Designing an antibody against a STAS domain-containing protein

The binder covers a helix near the target's C-terminus, the tail that follows it, and a strand with flanking loops near the N-terminus. The target is a STAS domain-containing protein from Rhodospirillales, and the binder is an antibody Fv. All structures and outcomes here are computed, and none has been checked by experiment.

Target sequence: MQAAERTYPVDVPGVGHFVFRKRLIRDQIRIQAEAVRITGGPTDDPDLKDISLAMATLIVLIKEAPAGWNVEYLDPLDRDVSAELWKVFGALRVAEDRFRGGA

Starting design: VH: QVQLVQSGAEVKKPGASVKVSCETSGYTFTDYLISWVRQAPGHGLEWMGWINPYSGNTNYAQKLQGRVTMTTDTSTSTAYMELRSLRSDDTAVYYCARDDITRFVLDYWGQGTLVTVSS VL: DIQMTQSPSSVSASVGDRVTITCRASQGIIFFLAWFQHKPGKAPKLLIYAADRLESGVPSRFSGSGSGTDFTLTISSLQPEDFATYYCQQVYGLTLTFGQGTRLEIK

Co-folded model of the target and the binder:
Amino acid sequence: MQAAERTYPVDVPGVGHFVFRKRLIRDQIRIQAEAVRITGGPTDDPDLKDISLAMATLIVLIKEAPAGWNVEYLDPLDRDVSAELWKVFGALRVAEDRFRGGA
Amino acid sequence: QVQLVQSGAEVKKPGASVKVSCETSGYTFTDYLISWVRQAPGHGLEWMGWINPYSGNTNYAQKLQGRVTMTTDTSTSTAYMELRSLRSDDTAVYYCARDDITRFVLDYWGQGTLVTVSS
Amino acid sequence: DIQMTQSPSSVSASVGDRVTITCRASQGIIFFLAWFQHKPGKAPKLLIYAADRLESGVPSRFSGSGSGTDFTLTISSLQPEDFATYYCQQVYGLTLTFGQGTRLEIK
């Protein structure tokens, strides 16, 4: 018996429609590796850690995004673009929380 | 077309339990969460918790943890909320509401169920 | 839990007035905020979701704005049917808390 893949479709205001895939343990490993790749190595900067983890999470878990949308082309120094990152990442987190529950 | 129809009003004594039902129609029951919300007379809306009918997972307001149980019956597309050890300040109108996780919103509501707890 | 504080607690206004109600979250909630209208004897009615998106069938005199911690519901030209209590609700956290409500009375 093979479990059906659960996906999380969400509408992110001002950005578009996304579909995220269910996070698996192997995805968590991939996310960690991707975050280190984004920073070019380990970093002690907590802001850079947060941004790189959010970007890495989206790179690994986005199944569908609006045409032309790519988290790797977002300029982290542009305040409006940074807000877009946190909107999309926030939507993923909220969808995951509701799927898993509070236990 | 989406409908949430709740069970009728109840009168209970302190210390008893109440179980309110919420029968849904017009949509795929397991695709949406059900939240329960109450309003005591003279007070605002209070979120009680939600249940995910797909997984059975729940999340309850801290104030109610240990006194509330939310369940579903997918064969009848019905959600239930049971509140135990009732007190007079549990007198309220209890609502069920559909939670659209794609839009992050409680979009359709039941008509409400008055539960009166009197000594 | 994320606490939601509404202001003012009540307001009296005349038909045609512009009314503004604010809601402040105890932590950042991005856009995860909804506004509801609640009249006695009826279920709450969704007005605004995702901070600034108007629900289908809601009059365009209602609008929402804000992000992060500070949010605003505006009624641009108050109508007699707008007499109600208004609630914000955050849907960002694990618990989905409401503000305490703002009672709008029409003079």
């Amino acid at each position: 018996m093979q479990a059906a893949e659960r996906t999380y479709p969400v509408d992110v205001p001002g950005v578009g429609h996304f579909v995220f895939r269910k996070r698996l343990i192997r995805d968590q490993i991939r996310i960690q590796a991707e975050a280190v790749r984004i920073t070019g190595g380990p970093t002690d900067d907590p802001d850079l850690k947060d941004i790189s983890l959010a970007m890495a999470t989206l790179i690994v878990l986005i199944k569908e995004a609006p045409a032309g949308w790519n988290v790797e082309y977002l300029d982290p120094l542009d305040r409006d673009v940074s807000a877009e990152l946190w909107k999309v990442f926030g939507a993923l987190r909220v969808a995951e929380d509701r799927f898993r529950g509070g236990a | 077309q989406v409908q949430l129809v709740q069970s009728g009003a109840e009168v209970k004594k302190p210390g008893a339990s109440v179980k309110v039902s919420c029968e849904t129609s017009g949509y795929t029951f397991t695709d949406y969460l059900i939240s329960w919300v109450r309003q005591a007379p003279g007070h605002g809306l209070e979120w009680m918790g939600w249940i995910n009918p797909y997984s059975g997972n729940t999340n309850y307001a801290q104030k109610l943890q240990g006194r509330v149980t939310m369940t579903t019956d997918t064969s009848t597309s019905t959600a239930y909320m049971e509140l135990r050890s009732l007190r007079s300040d549990d007198t309220a109108v209890y609502y069920c509401a559909r939670d659209d996780i794609t839009r992050f919103v409680l979009d359709y509501w039941g008509q409400g169920t008055l539960v009166t707890v009197s000594s | 839990d994320i606490q939601m504080t509404q202001s003012p607690s009540s307001v009296s206004a005349s038909v045609g007035d512009r009314v503004t109600i604010t809601c402040r979250a105890s932590q950042g909630i991005i856009f995860f905020l909804a506004w509801f209208q609640h009249k006695p004897g009826k279920a709450p009615k969704l007005l605004i979701y995702a901070a600034d998106r108007l629900e289908s069938g809601v009059p365009s005199r209602f609008s929402g704005s804000g992000s992060g911690t500070d949010f605003t519901l505006t009624i641009s030209s108050l109508q007699p049917e707008d007499f109600a209590t208004y609630y914000c609700q955050q849907v960002y956290g694990l618990t989905l808390t409401f503000g305490q409500g703002t009672r709008l009375e029409i003079k």

Antibody residues are marked VH or VL and numbered sequentially along each chain, while unmarked residues belong to the target. Each trial builds on the current lead and is compared with it.

Could you tell me whether VH Asp99→Gln is likely to hurt the interaction? Yes, it is predicted to hurt badly. This CDR-H3 aspartate forms a salt bridge with the target's Arg98, and with neutral glutamine the antibody cannot be placed reliably. The negative charge probably matters.

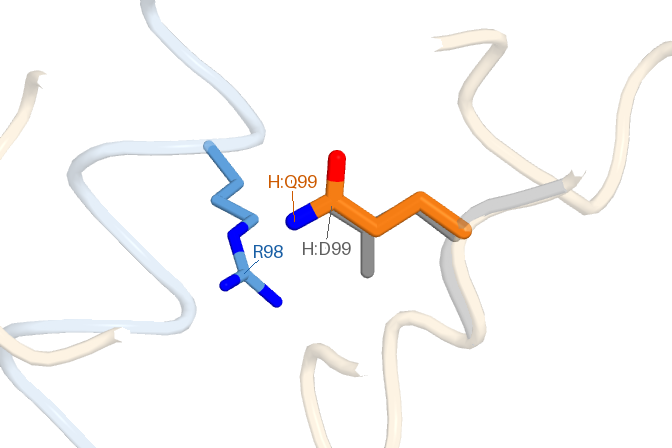
VH Asp99→Gln is overlaid on the earlier pose near Arg98, with the old side chain gray, the new one orange and the target blue. These views use one predicted model apiece and draw its polar contacts as dashes; the description keeps to bonds found in a majority of the models.

Does VH Ser55→Met make this a weaker binder? Not weaker but stronger, by prediction, and it becomes the current lead. Both side chains only graze Phe99 from CDR-H2, so the contacts do not explain the gain.

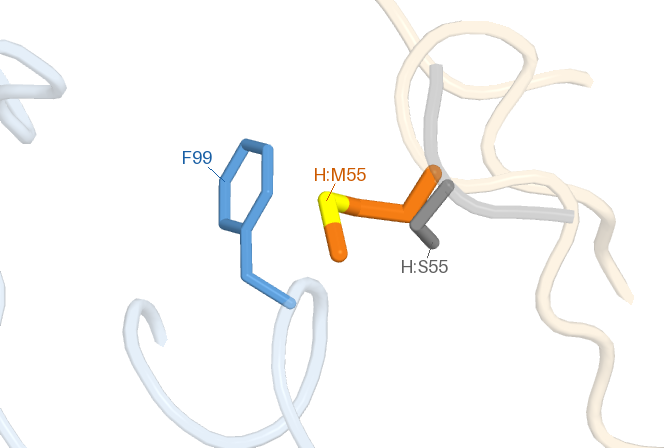
VH Ser55→Met is shown beside target Phe99.

What is the expected affinity change for VH Phe104→Tyr? A large decrease. The CDR-H3 phenylalanine rests against Val10, Ala91 and Val94, spanning strand and helix. Tyrosine gains a hydrogen bond to the Asp11 backbone but keeps only the Val94 packing, suggesting that a hydroxyl fits this nonpolar patch poorly.

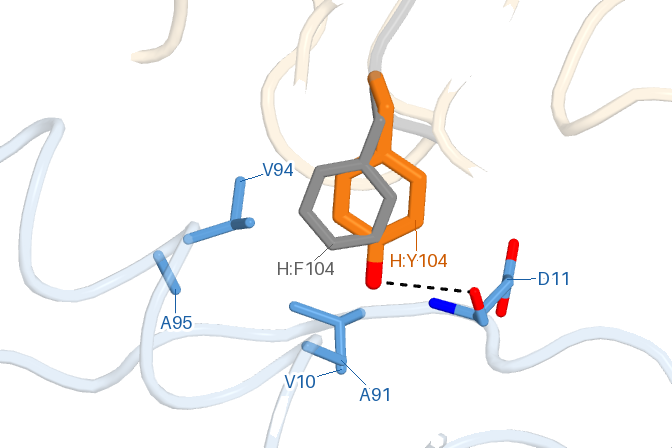
VH Phe104→Tyr is shown with target Val10, Asp11, Ala91 and Val94.

Should I worry that VH Met55→Leu with VL Ala50→Tyr might wreck binding? Yes, binding is predicted to worsen sharply. In the current lead, the methionine brushes Phe99 and the CDR-L2 alanine sits against Pro13. The variant has no dependable pose. Tyrosine may crowd the proline, but neither swap is tested alone.

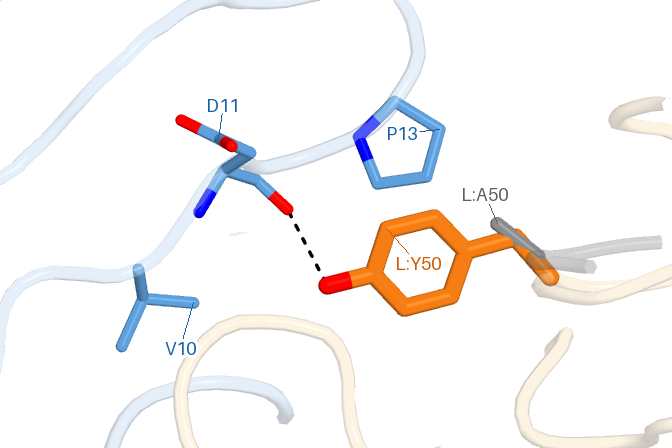
VL Ala50→Tyr is shown near target Val10, Asp11 and Pro13.

Would VL Val91→Asp disrupt binding? Yes, severe disruption is predicted. This CDR-L3 valine hydrogen-bonds to Arg98 through its backbone, and no convincing complex emerges with aspartate. An acid near arginine sounds attractive, but it may be costly to bury here or may distort the loop.

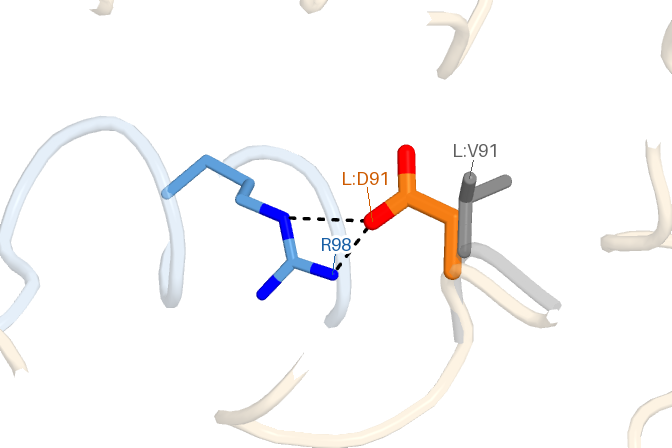
VL Val91→Asp is shown beside target Arg98.

Is VH Arg103→Tyr likely to hurt the interaction? Yes, the predicted loss is large. The CDR-H3 arginine makes only slight contact with Asp11, yet the pose becomes uncertain without it. So little contact does not explain the loss, though charge attraction or loop shape could contribute.

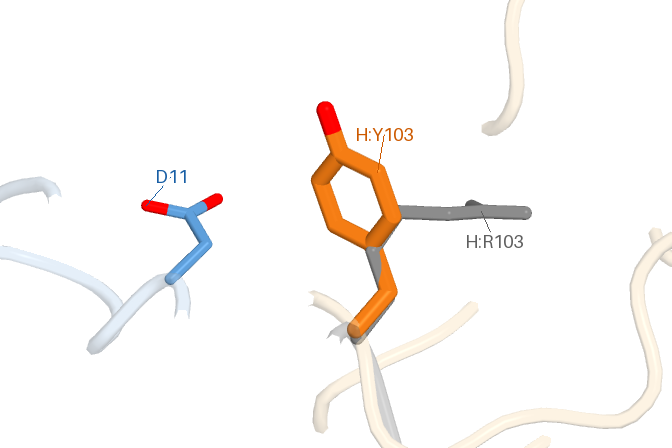
VH Arg103→Tyr is shown beside target Asp11.

Might VH Arg103→Leu with VH Phe104→Tyr make a weaker binder? Yes, a much weaker one is expected. The arginine near Asp11 and the phenylalanine on Val10, Ala91 and Val94 are both replaced, leaving no trustworthy pose. The tyrosine is already damaging alone, so leucine's share is unknown.

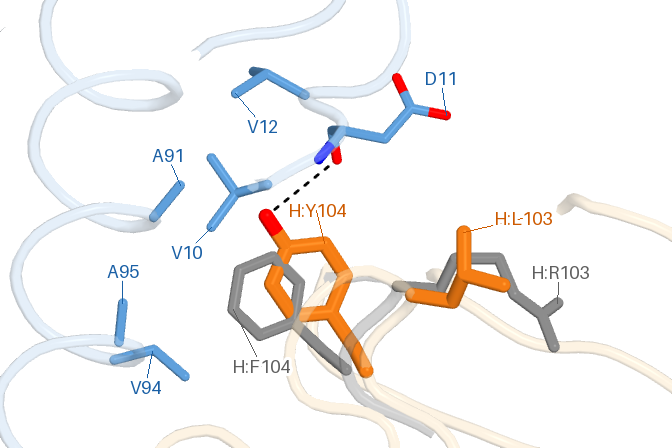
VH Arg103→Leu and VH Phe104→Tyr are shown with target Val10, Asp11, Ala91 and Val94.

How is affinity expected to change with VH Ile101→Gly and VH Phe104→Leu? It falls steeply in the prediction. In CDR-H3, glycine gives up isoleucine's packing against Arg98 and Phe99, while leucine keeps only Val94 of the ring's partners. VH Asn52 also loses its hydrogen bond to the Arg98 backbone. Together, the swaps probably remove too much nonpolar surface.

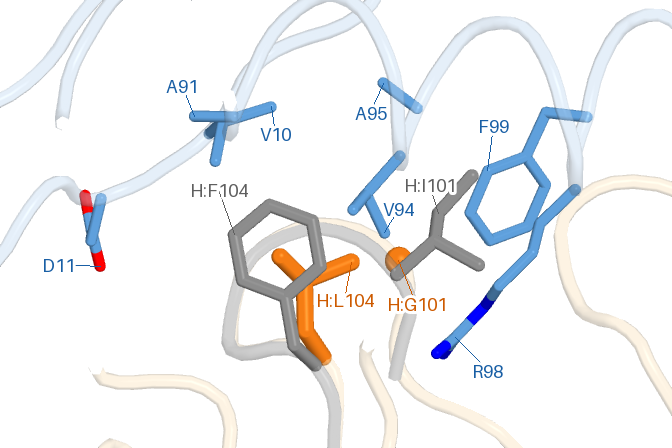
VH Ile101→Gly and VH Phe104→Leu are shown with target Val10, Val94, Arg98 and Phe99.

I'm worried VL Ala50→Phe might spoil binding; should I be? Yes, predicted binding is far poorer. Alanine lies against Pro13, whereas phenylalanine leaves the antibody without a credible placement. This echoes the earlier trial with tyrosine here and suggests there is little room for a ring.

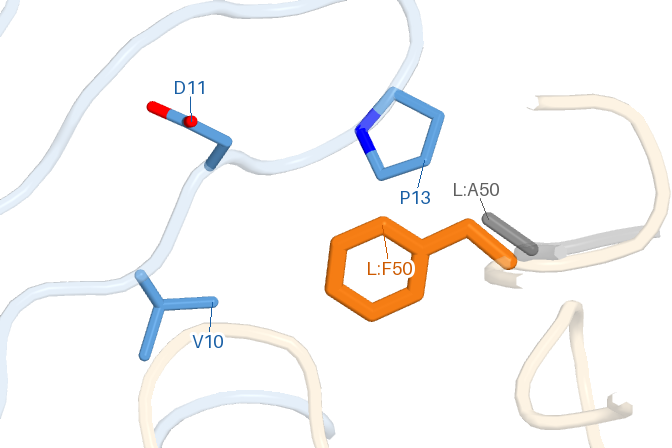
VL Ala50→Phe is shown near target Val10, Asp11 and Pro13.

Would VH Asp99→Glu disrupt binding? No, it enhances predicted binding and is carried forward. In the lead it is made from, the aspartate only just reaches Arg98. Glutamate, one carbon longer, packs against that arginine and restores the salt bridge, while VH Met55 settles onto Phe99. Since similarly sized glutamine fares badly, the position seems to reward reach together with charge.

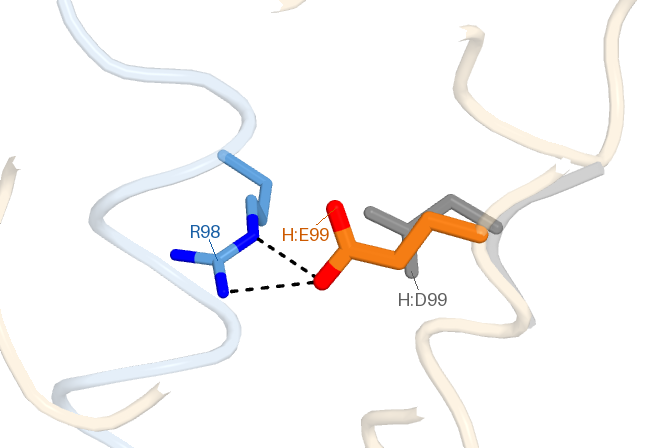
VH Asp99→Glu is shown beside target Arg98.

Could you say whether VH Ile101→Lys with VH Phe104→Pro is likely to hurt? Yes, the modelled interaction suffers greatly. Lysine keeps isoleucine's contact with Phe99 but not Arg98, and proline meets Phe99 instead of Val10, Ala91, Val94 and Ala95. Contacts shift elsewhere too: VH Tyr54 gains a hydrogen bond to Arg6, and VH Asn52 loses its bond to the Arg98 backbone. The new contacts apparently cannot make up for the vacated nonpolar patch.

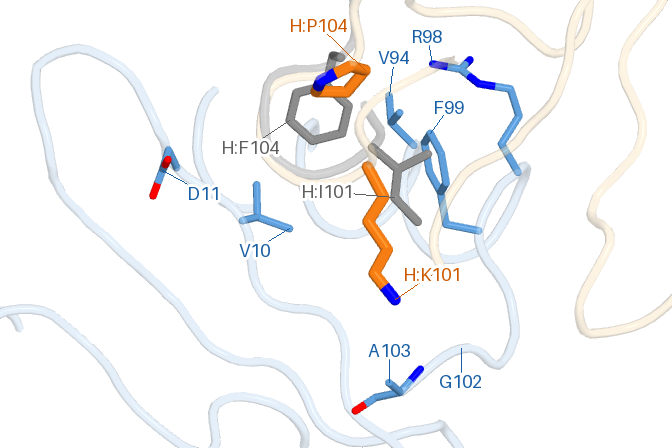
VH Ile101→Lys and VH Phe104→Pro are shown with target Val10, Val94, Arg98 and Phe99.

Do VH Ile101→Leu and VL Phe31→Tyr weaken the binder? No, it is predicted to be stronger, and both swaps join the current lead. Leucine still lies against Arg98 and Phe99, and the CDR-L1 ring still meets Pro13 and Lys87. VH Asn57 trades a hydrogen bond to the Arg100 backbone for bonds to those of Phe99 and Gly101, and VH Thr58 gains a backbone bond with Ala103. VH Thr102 loses its Pro9 hydrogen bond and Val10 packing. A better seating of the tail may explain the gain, but neither swap can be credited alone.

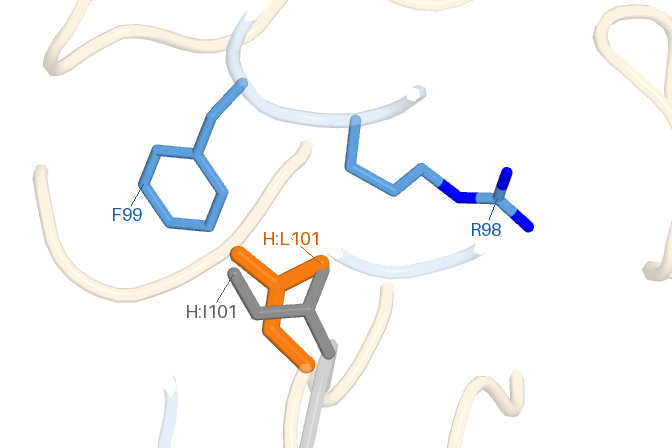
VH Ile101→Leu is shown with target Arg98 and Phe99.

What affinity change is expected from VH Thr58→Asn with VH Leu101→Asp? A decrease. The CDR-H2 asparagine loses the backbone bond with Ala103, and aspartate leaves Arg98 and Phe99 to skim Arg6 and Pro9. VH Phe104 picks up contact with Arg98, seemingly too little to compensate. A short acid is probably a poor substitute for nonpolar packing, although either swap could be responsible.

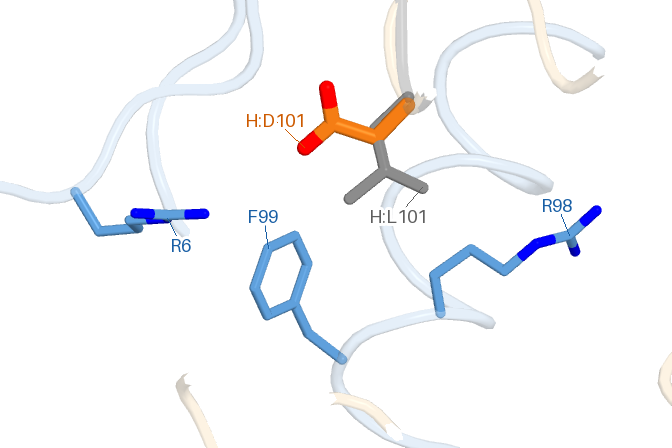
VH Leu101→Asp is shown with target Arg6, Arg98 and Phe99.

Should I be concerned about VL Ile30→Lys with VL Leu96→Ile? Yes, binding is predicted to become much worse. Beforehand, the CDR-L1 isoleucine leans on Lys87 and the CDR-L3 leucine lightly touches Arg98; afterward, no reliable pose is found. The two lysines may repel each other, but the swaps' effects cannot be separated.

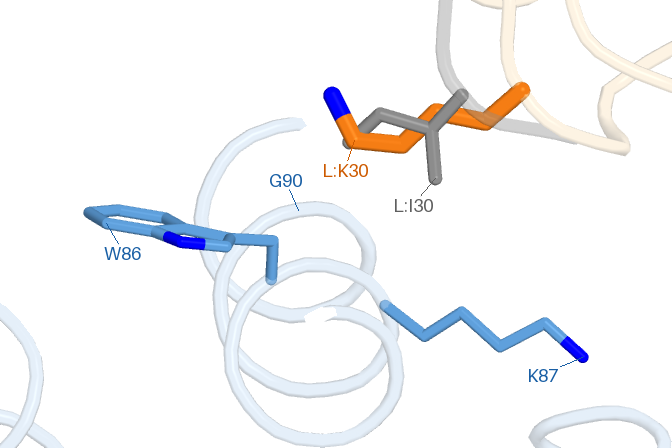
VL Ile30→Lys is shown with target Trp86, Lys87 and Gly90.

Would VH Asn57→Ser with VH Asn59→Arg disrupt binding? No, predicted binding is about the same, and the current lead stays. In CDR-H2, serine loses the hydrogen bonds to the backbones of Arg98, Phe99 and Gly101. Arginine exchanges packing against Gly102 for a salt bridge with Asp97 and a hydrogen bond to the Gly101 backbone. The gains and losses plausibly cancel.

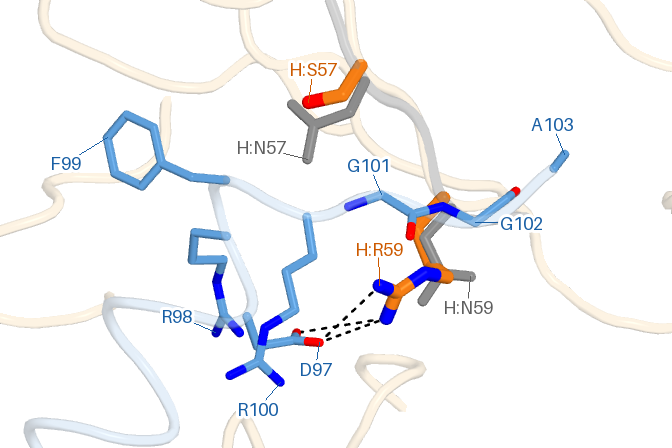
VH Asn57→Ser and VH Asn59→Arg are shown along target Asp97 through Ala103.

Is VL Phe32→Pro likely to harm the interaction? Yes, the computed damage is severe. This CDR-L1 ring covers Gly90, Ala91 and Val94 on the helix, and the proline variant cannot be positioned with confidence. Proline removes a broad packing surface and may also bend the loop.

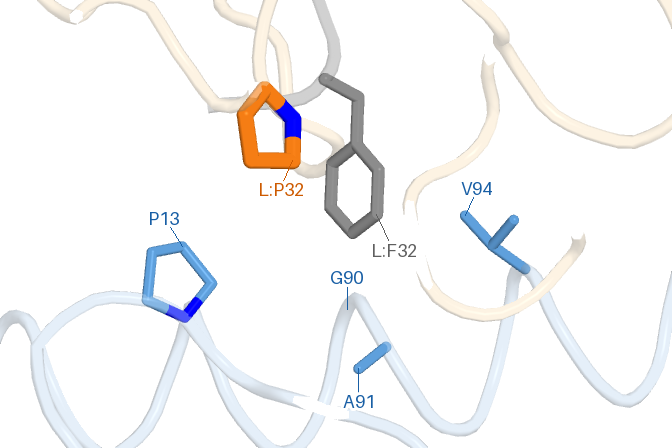
VL Phe32→Pro is overlaid on the earlier pose near target Pro13, Gly90, Ala91 and Val94.

The best design overall carries VH Ser55→Met, VH Asp99→Glu, VH Ile101→Leu and VL Phe31→Tyr. It is predicted to bind far better than the start, with a confidently modelled interface.

Final design: VH: QVQLVQSGAEVKKPGASVKVSCETSGYTFTDYLISWVRQAPGHGLEWMGWINPYMGNTNYAQKLQGRVTMTTDTSTSTAYMELRSLRSDDTAVYYCAREDLTRFVLDYWGQGTLVTVSS VL: DIQMTQSPSSVSASVGDRVTITCRASQGIIYFLAWFQHKPGKAPKLLIYAADRLESGVPSRFSGSGSGTDFTLTISSLQPEDFATYYCQQVYGLTLTFGQGTRLEIK

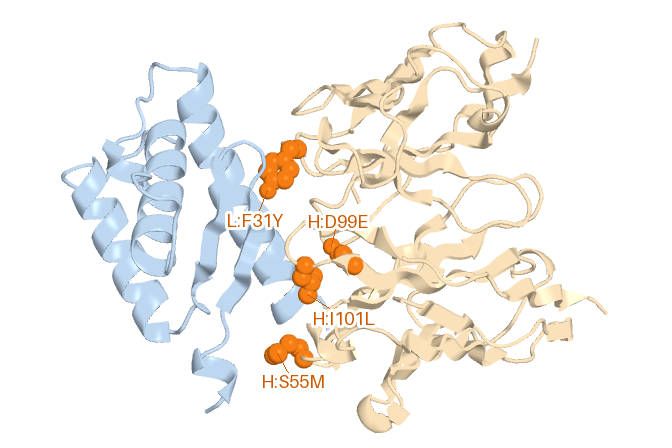
The final complex is shown with the target pale blue, the binder pale orange and the changed side chains as orange spheres.

What does this target want from a binder? The predictions favor surrounding Arg98, with glutamate at VH 99 for the salt bridge, packing from VH Leu33 and VH Trp50, and a backbone hydrogen bond from VL Val91. They favor nonpolar side chains at VH 55 and VH 101 against Phe99, and phenylalanines at VH 104 and VL 32 over the patch around Val94. Polar CDR-H2 residues hold the backbone of the helix end and tail, where more than one arrangement appears workable.

The predictions also favor keeping a small residue at VL 50 beside Pro13 and arginine at VH 103. They argue against neutralizing VH 99, adding a hydroxyl at VH 104, or placing aspartate at VL 91 or proline at VL 32. Less certainly, because the evidence comes from paired swaps, they discourage glycine or a charge at VH 101 and lysine at VL 30.